# Designing a minibinder against YafP

The target was YafP, a putative N-acetyltransferase from Vibrio: MHDEIIITSNQNKFLPTLRQIYLASRTTTFKWLDSKQFCLADFDIDVEGEQIWVALCKGNPVGFISIWEPENFIHHLYISPEYTRKGIGARLLEFVKPRYTRLSLKCMQPNKSALNFYQSHGFISQSQHMDEFGGYHYLTYEE

The starting binder had 63 residues: MSEAEARILVRKFRLRIRQLYGEAAADAVTSELDGDTLTLRASGDREYRVTARNPHALFLIPV

The binder's first helix lay along the target's acidic Asp42, Asp46, Glu48 and Glu50 and against its Trp68. The binder's C-terminal loop crossed a more aromatic surface that included target Phe30, Phe73 and Phe133. All structures and binding effects described here were computed, not measured.

## The loop and the surroundings of target Arg26 and Glu132

Step 1 put glutamate in place of binder Ile61 and ranked higher than the start. Isoleucine had rested on target Phe133, whereas glutamate formed a salt bridge with target Arg26 and lay against Met108. Binder Val63 also gained a backbone hydrogen bond to target Trp32. Pairing the arginine's charge probably helped, and this design became the running best.

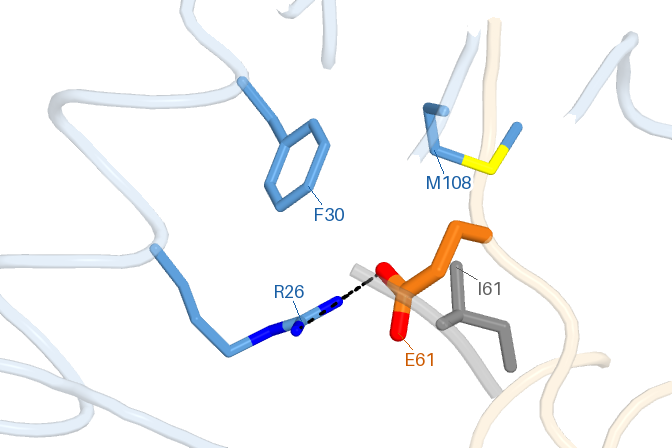
Glutamate in place of Ile61 near target Arg26, Phe30 and Met108, with the old side chain gray, the new one orange and target residues blue. Dashes in these pictures mark polar contacts in a single prediction; only those that persist from model to model count as bonds in the text.

With phenylalanine in place of binder Gln19, step 2 was predicted to impair binding and was dropped. The ring packed against target Arg26, Phe38 and Asp42, but glutamine's hydrogen bond to Asp42 disappeared and the binder shifted. An amide may suit these charged neighbours better than a nonpolar ring.

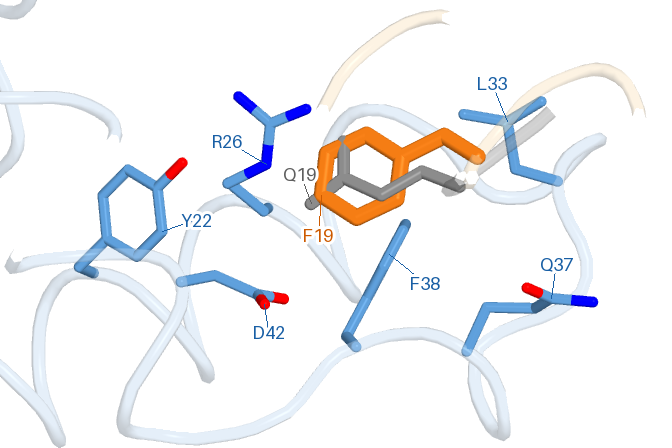
Phenylalanine in place of Gln19, beside target Arg26, Phe38 and Asp42.

Step 3, phenylalanine in place of binder Tyr48, left the rank essentially unchanged and was not kept. Either ring lay against target Glu132, so the hydroxyl seemed dispensable. The loop's contacts from Glu61 to target Met108 and from Val63's backbone to target Trp32 lapsed at no evident cost.

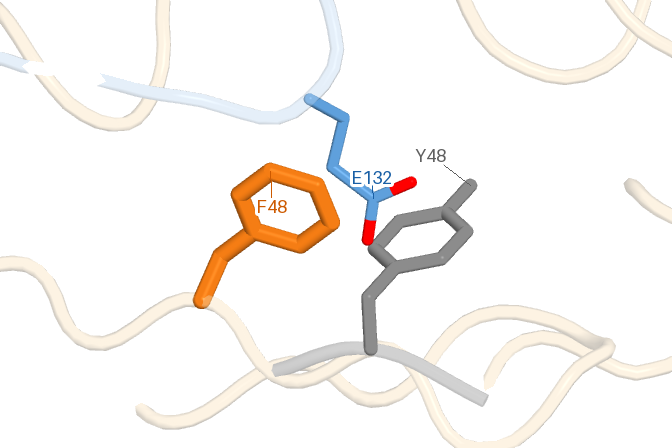
Phenylalanine in place of Tyr48, next to target Glu132.

Lysine in place of binder Glu47 had a negative predicted effect in step 4, so glutamate stayed. Neither strand residue touched the target consistently, yet the binder's loop lost contacts with target Trp68, Phe30 and Trp32. The charge reversal may have acted indirectly.

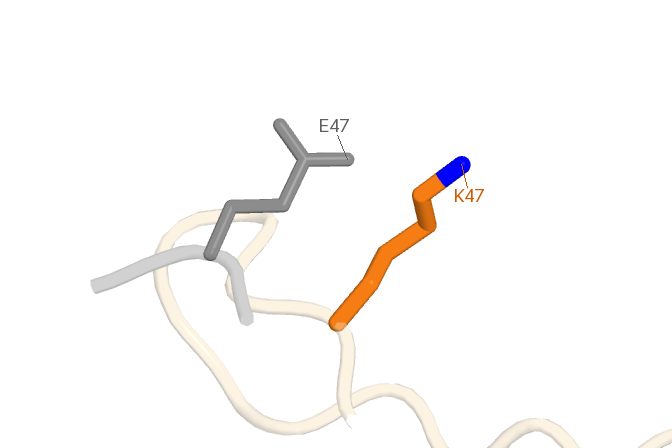
Lysine in place of Glu47, with no target residue near enough to draw.

## The loop at target Glu71 and the helix on the acidic patch

Step 5 gave the binder serine in place of Pro55, glutamate in place of Ala57 and alanine in place of Val63. It was predicted to improve binding, and all three swaps entered the running best. Where proline had only leaned on target Glu71, serine hydrogen-bonded to both Glu71 and Trp68. Binder His56 also bonded to target Glu71, giving up Tyr136. Binder position 57 remained peripheral, and Ala63 retained only valine's contact with target Pro110. Serine offers a hydroxyl and a backbone NH that proline lacks, making the new polar network a plausible cause, though no swap was isolated.

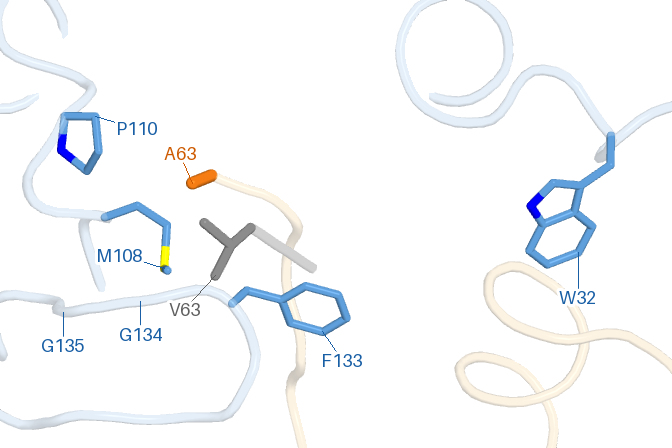
Alanine in place of Val63, near target Trp32, Met108, Pro110 and Phe133.

In step 6 the binder received glutamate in place of Leu9, isoleucine in place of Leu15, glycine in place of Ser55 and serine in place of Ala63. It ranked far lower and was discarded. No reliable complex emerged, so the cause was uncertain. Candidates included putting a charge where Leu9 had covered target Trp68 and removing Ser55's hydroxyl.

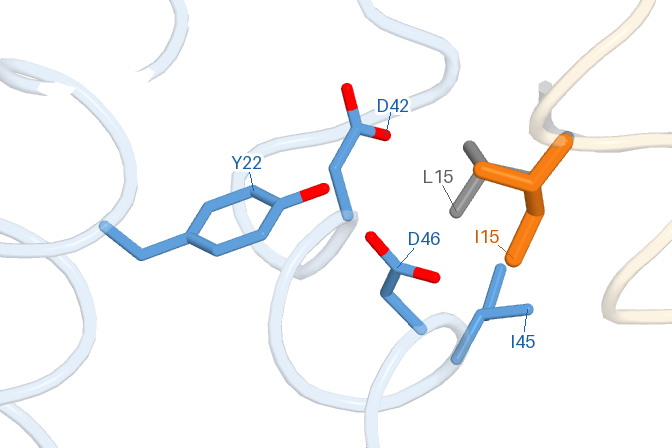
Isoleucine in place of Leu15, overlaid on the earlier pose by target Asp42, Ile45 and Asp46.

Step 7 combined tryptophan in place of binder Leu15, aspartate in place of Glu23 and tryptophan in place of Leu60. The predicted effect was negative, and the running best stood. Trp15 hydrogen-bonded to target Asp42 but lacked leucine's packing on Asp46, and binder Arg18 lost its salt bridge to Asp42. Trp60 reached target Glu132 as well as Phe133, while position 23 stayed off the interface. Added bulk may have displaced useful contacts.

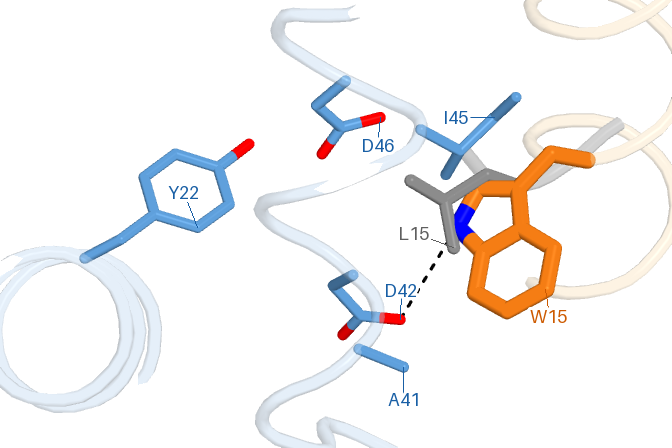
Tryptophan in place of Leu15, among target Tyr22, Asp42, Ile45 and Asp46.

Step 8 introduced histidine in place of binder Glu23, aspartate in place of Arg46, valine in place of Leu60 and glutamine in place of Pro62. Predicted binding was strongly impaired, and none was kept. The binder could not be placed with confidence. Arg46 had paired with target Glu132, which aspartate would tend to repel, and Leu60 and Pro62 had covered target Phe133 and Phe30, respectively. Any of these could have mattered.

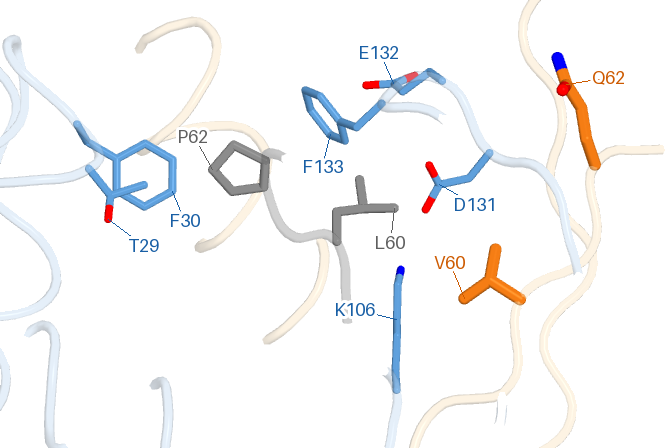
Valine in place of Leu60 and glutamine in place of Pro62, overlaid on the earlier pose near target Phe30 and Phe133.

Glutamine in place of binder Lys12, in step 9, ranked far lower and was rejected. Lysine had formed a salt bridge with target Glu50, hydrogen-bonded to the backbone of Asp46 and Glu48, and lain across Trp68. With this swap alone, the modelled binding mode became unreliable. The lysine therefore looked like an anchor whose reach and charge a shorter, neutral amide could not supply.

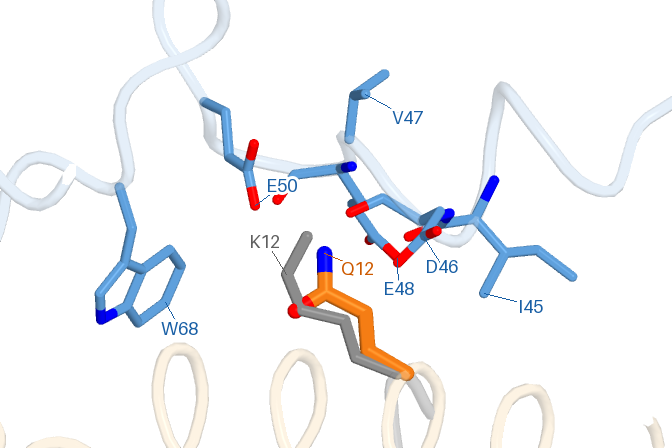
Glutamine in place of Lys12, overlaid on the earlier pose by target Asp46, Glu48, Glu50 and Trp68.

## The aromatic surface and the flanks of the helix

Step 10 placed four swaps in the binder: isoleucine in place of Leu9, glutamine in place of Leu20, tyrosine in place of Phe59 and glutamate in place of Ala63. The predicted effect was strongly negative, and all were dropped. Ile9 still met target Trp68, but Tyr59 and Lys12 lost their packing there. Gln20 only grazed target Phe133, and Glu63 found no firm partner. Poorer coverage of the target's rings was a likely contributor.

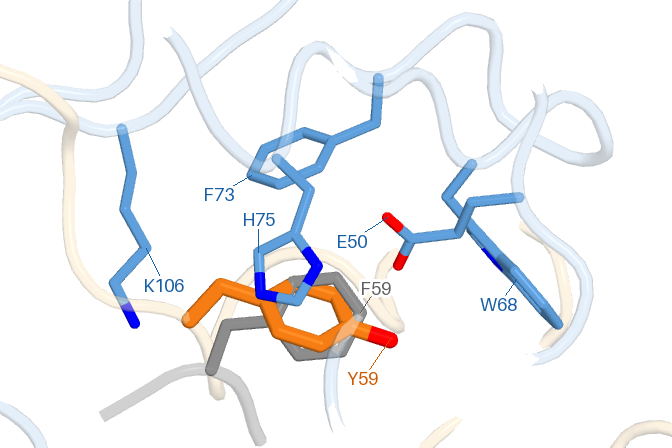
Tyrosine in place of Phe59, near target Trp68, Phe73, His75 and Lys106.

Leucine in place of binder Ile17, tyrosine in place of Glu23 and methionine in place of Phe59 made up step 11, which ranked far lower and was set aside. It gave no trustworthy structure. Of the original residues, only Phe59 had steadily engaged the target, at Trp68, Phe73, His75 and Lys106. Losing its flat ring was the leading suspect, though not separately tested.

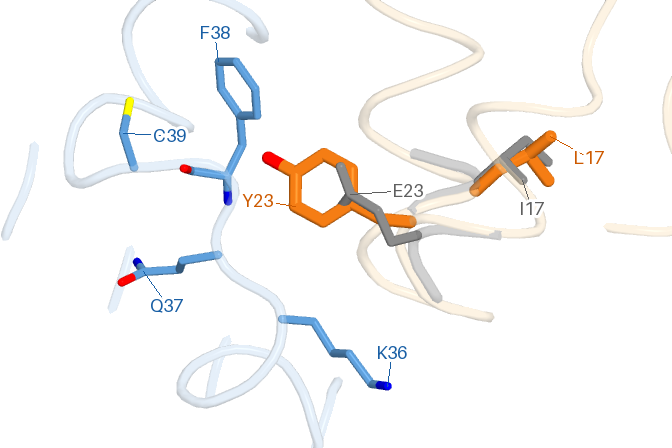
Tyrosine in place of Glu23 and leucine in place of Ile17, overlaid on the earlier pose near target Gln37 and Phe38.

Step 12 used tyrosine in place of binder Arg11, isoleucine in place of Arg18 and isoleucine in place of Pro62. It was predicted to impair binding severely and went no further. The arginines' salt bridges to target Glu48 and Asp42 vanished, and their replacements hardly reached the surface. Position 62 moved from target Phe30 to Phe73 and Lys106. Lost charge pairing and a rearranged loop could both have contributed.

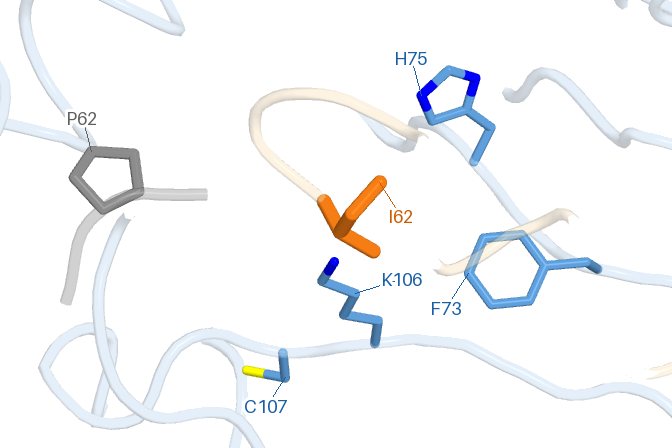
Isoleucine in place of Pro62, beside target Phe73, His75 and Lys106.

For step 13, the binder carried valine in place of Gln19, lysine in place of Leu20, lysine in place of Ala52 and glycine in place of Arg53. It ranked lower and was not retained. Val19 and Lys20 both lay on target Phe133, Lys52 stayed peripheral, and Gly53's backbone bonded to target Glu71. However, binder Ser55 lost its hydrogen bond to target Trp68, and His56 its bonds to target Glu71, perhaps outweighing the gains.

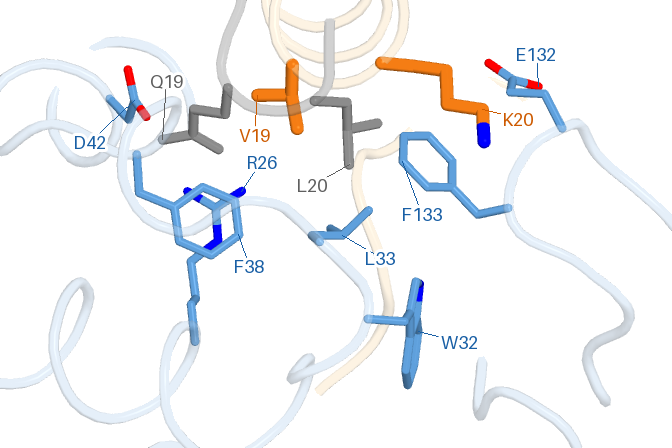
Valine in place of Gln19 and lysine in place of Leu20, near target Phe38, Glu132 and Phe133.

Phenylalanine in place of binder Leu15 was predicted to impair binding in step 14, so leucine remained. The ring met the same target residues, Asp42, Ile45 and Asp46, but binder Phe59 lost its backbone hydrogen bond to target Lys106. Extra bulk under the helix may have changed how the loop sat.

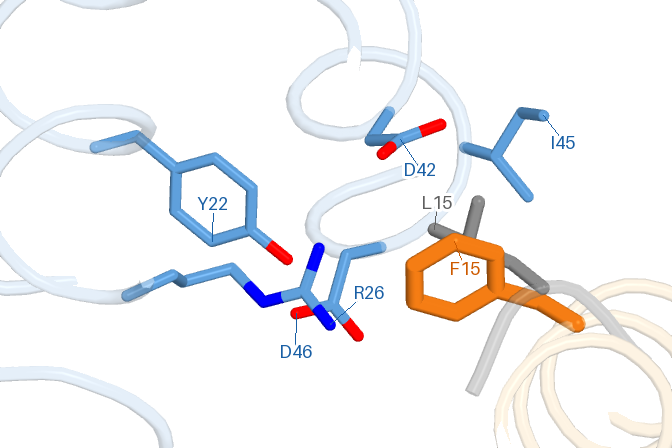
Phenylalanine in place of Leu15, by target Asp42, Ile45 and Asp46.

## The rim near target Pro70 and the binder's ends

Step 15, tyrosine in place of binder Ala52, ranked lower and was dropped. Both residues merely brushed target Glu71, so the contacts offered no explanation.

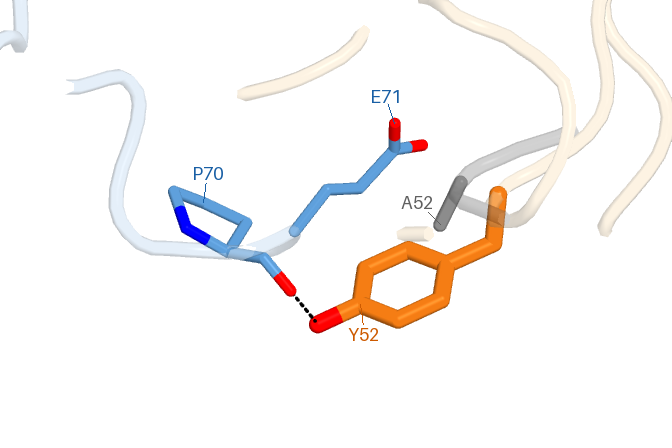
Tyrosine in place of Ala52, near target Pro70 and Glu71.

Step 16 brought methionine in place of binder Glu5, methionine in place of Tyr21, leucine in place of Ala42 and glutamate in place of Arg53. The predicted effect was positive, making this the running best. Met5 covered target Trp68 as well as Pro70, a surface suited to a flexible, nonpolar chain. Met21 kept tyrosine's contact with target Phe133, while Leu42 and Glu53 remained marginal. Binder Tyr48 gained packing on target Glu132, and Ala63 formed a backbone-to-backbone hydrogen bond with target Phe133. No single swap could be credited.

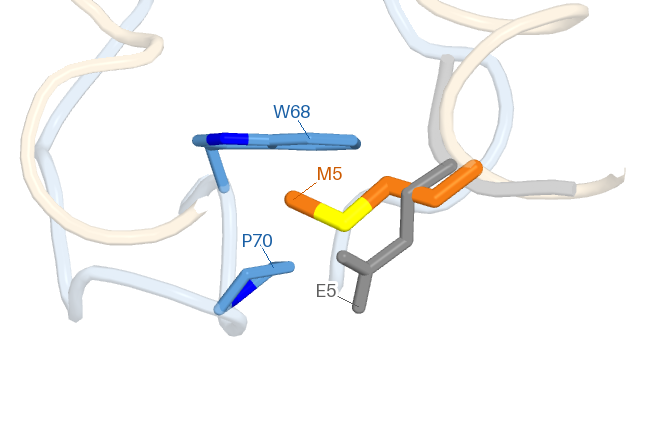
Methionine in place of Glu5, beside target Trp68 and Pro70.

With arginine in place of binder Met5, serine in place of Arg16 and glutamate in place of Asn54, step 17 ranked far lower and was discarded. No dependable complex was modelled. Arg16 had paired with target Asp46 despite the nearby positive charge of target Arg26. Losing that bridge, or methionine's packing, may have been responsible.

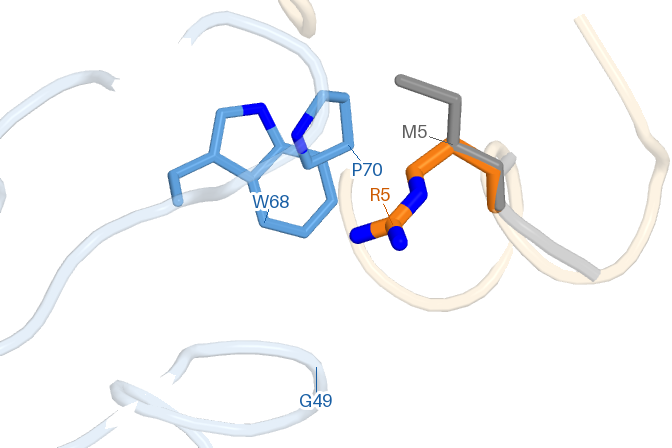
Arginine in place of Met5, overlaid on the earlier pose by target Trp68 and Pro70.

Step 18 tried leucine in place of binder Arg18, aspartate in place of Glu57, lysine in place of Glu61 and phenylalanine in place of Ala63. Its predicted effect was negative, leaving the running best intact. Lys61 reached target Lys106 and Phe63 settled on target Thr29, Phe30 and Trp32, while Asp57 stayed peripheral. These contacts apparently did not offset the losses, which included the salt bridges to target Asp42 and Arg26 and the backbone bond to Phe133.

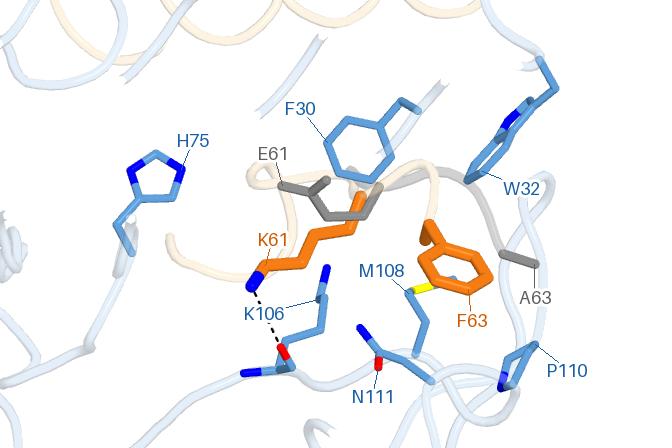
Lysine in place of Glu61 and phenylalanine in place of Ala63, near target Phe30, Trp32, Lys106 and Met108.

## The whole interface

The overall best design came from step 16, included the swaps of steps 1 and 5, and ranked far higher than the start, with a confidently predicted interface: MSEAMARILVRKFRLRIRQLMGEAAADAVTSELDGDTLTLRLSGDREYRVTAENSHELFLEPA

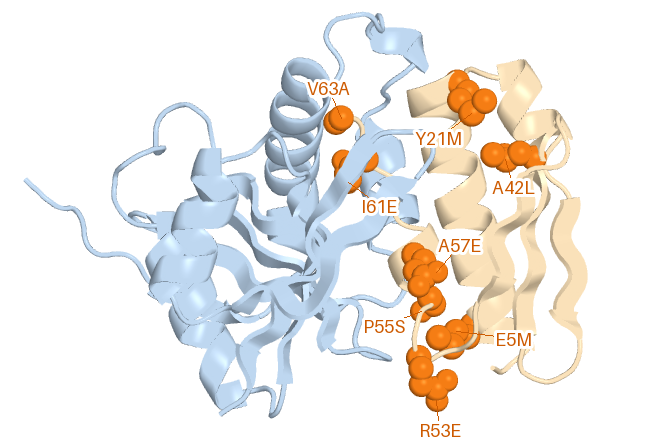
The final complex, with the target pale blue, the binder pale orange and side chains that differ from the start as orange spheres.

The predictions favored a positively charged binder helix facing the target's acidic patch. The clearest evidence was for Lys12, with Arg11, Arg16 and Arg18 supported by combined swaps only. They also favored leucine at binder position 15, glutamine at 19, and nonpolar side chains at 5, 8 and 9 over target Trp68 and at 20 over target Phe133.

In the binder's loop, they favored glutamate at 61 opposite target Arg26. Less directly, they supported hydrogen-bonding Ser55 and His56 at target Glu71, and Phe59, Leu60 and Pro62 on the aromatic surface. The changes to avoid, by these predictions, were removing the helix's positive charges, putting aromatic rings at binder positions 15, 19 or 52, and reversing the charge of binder Glu47.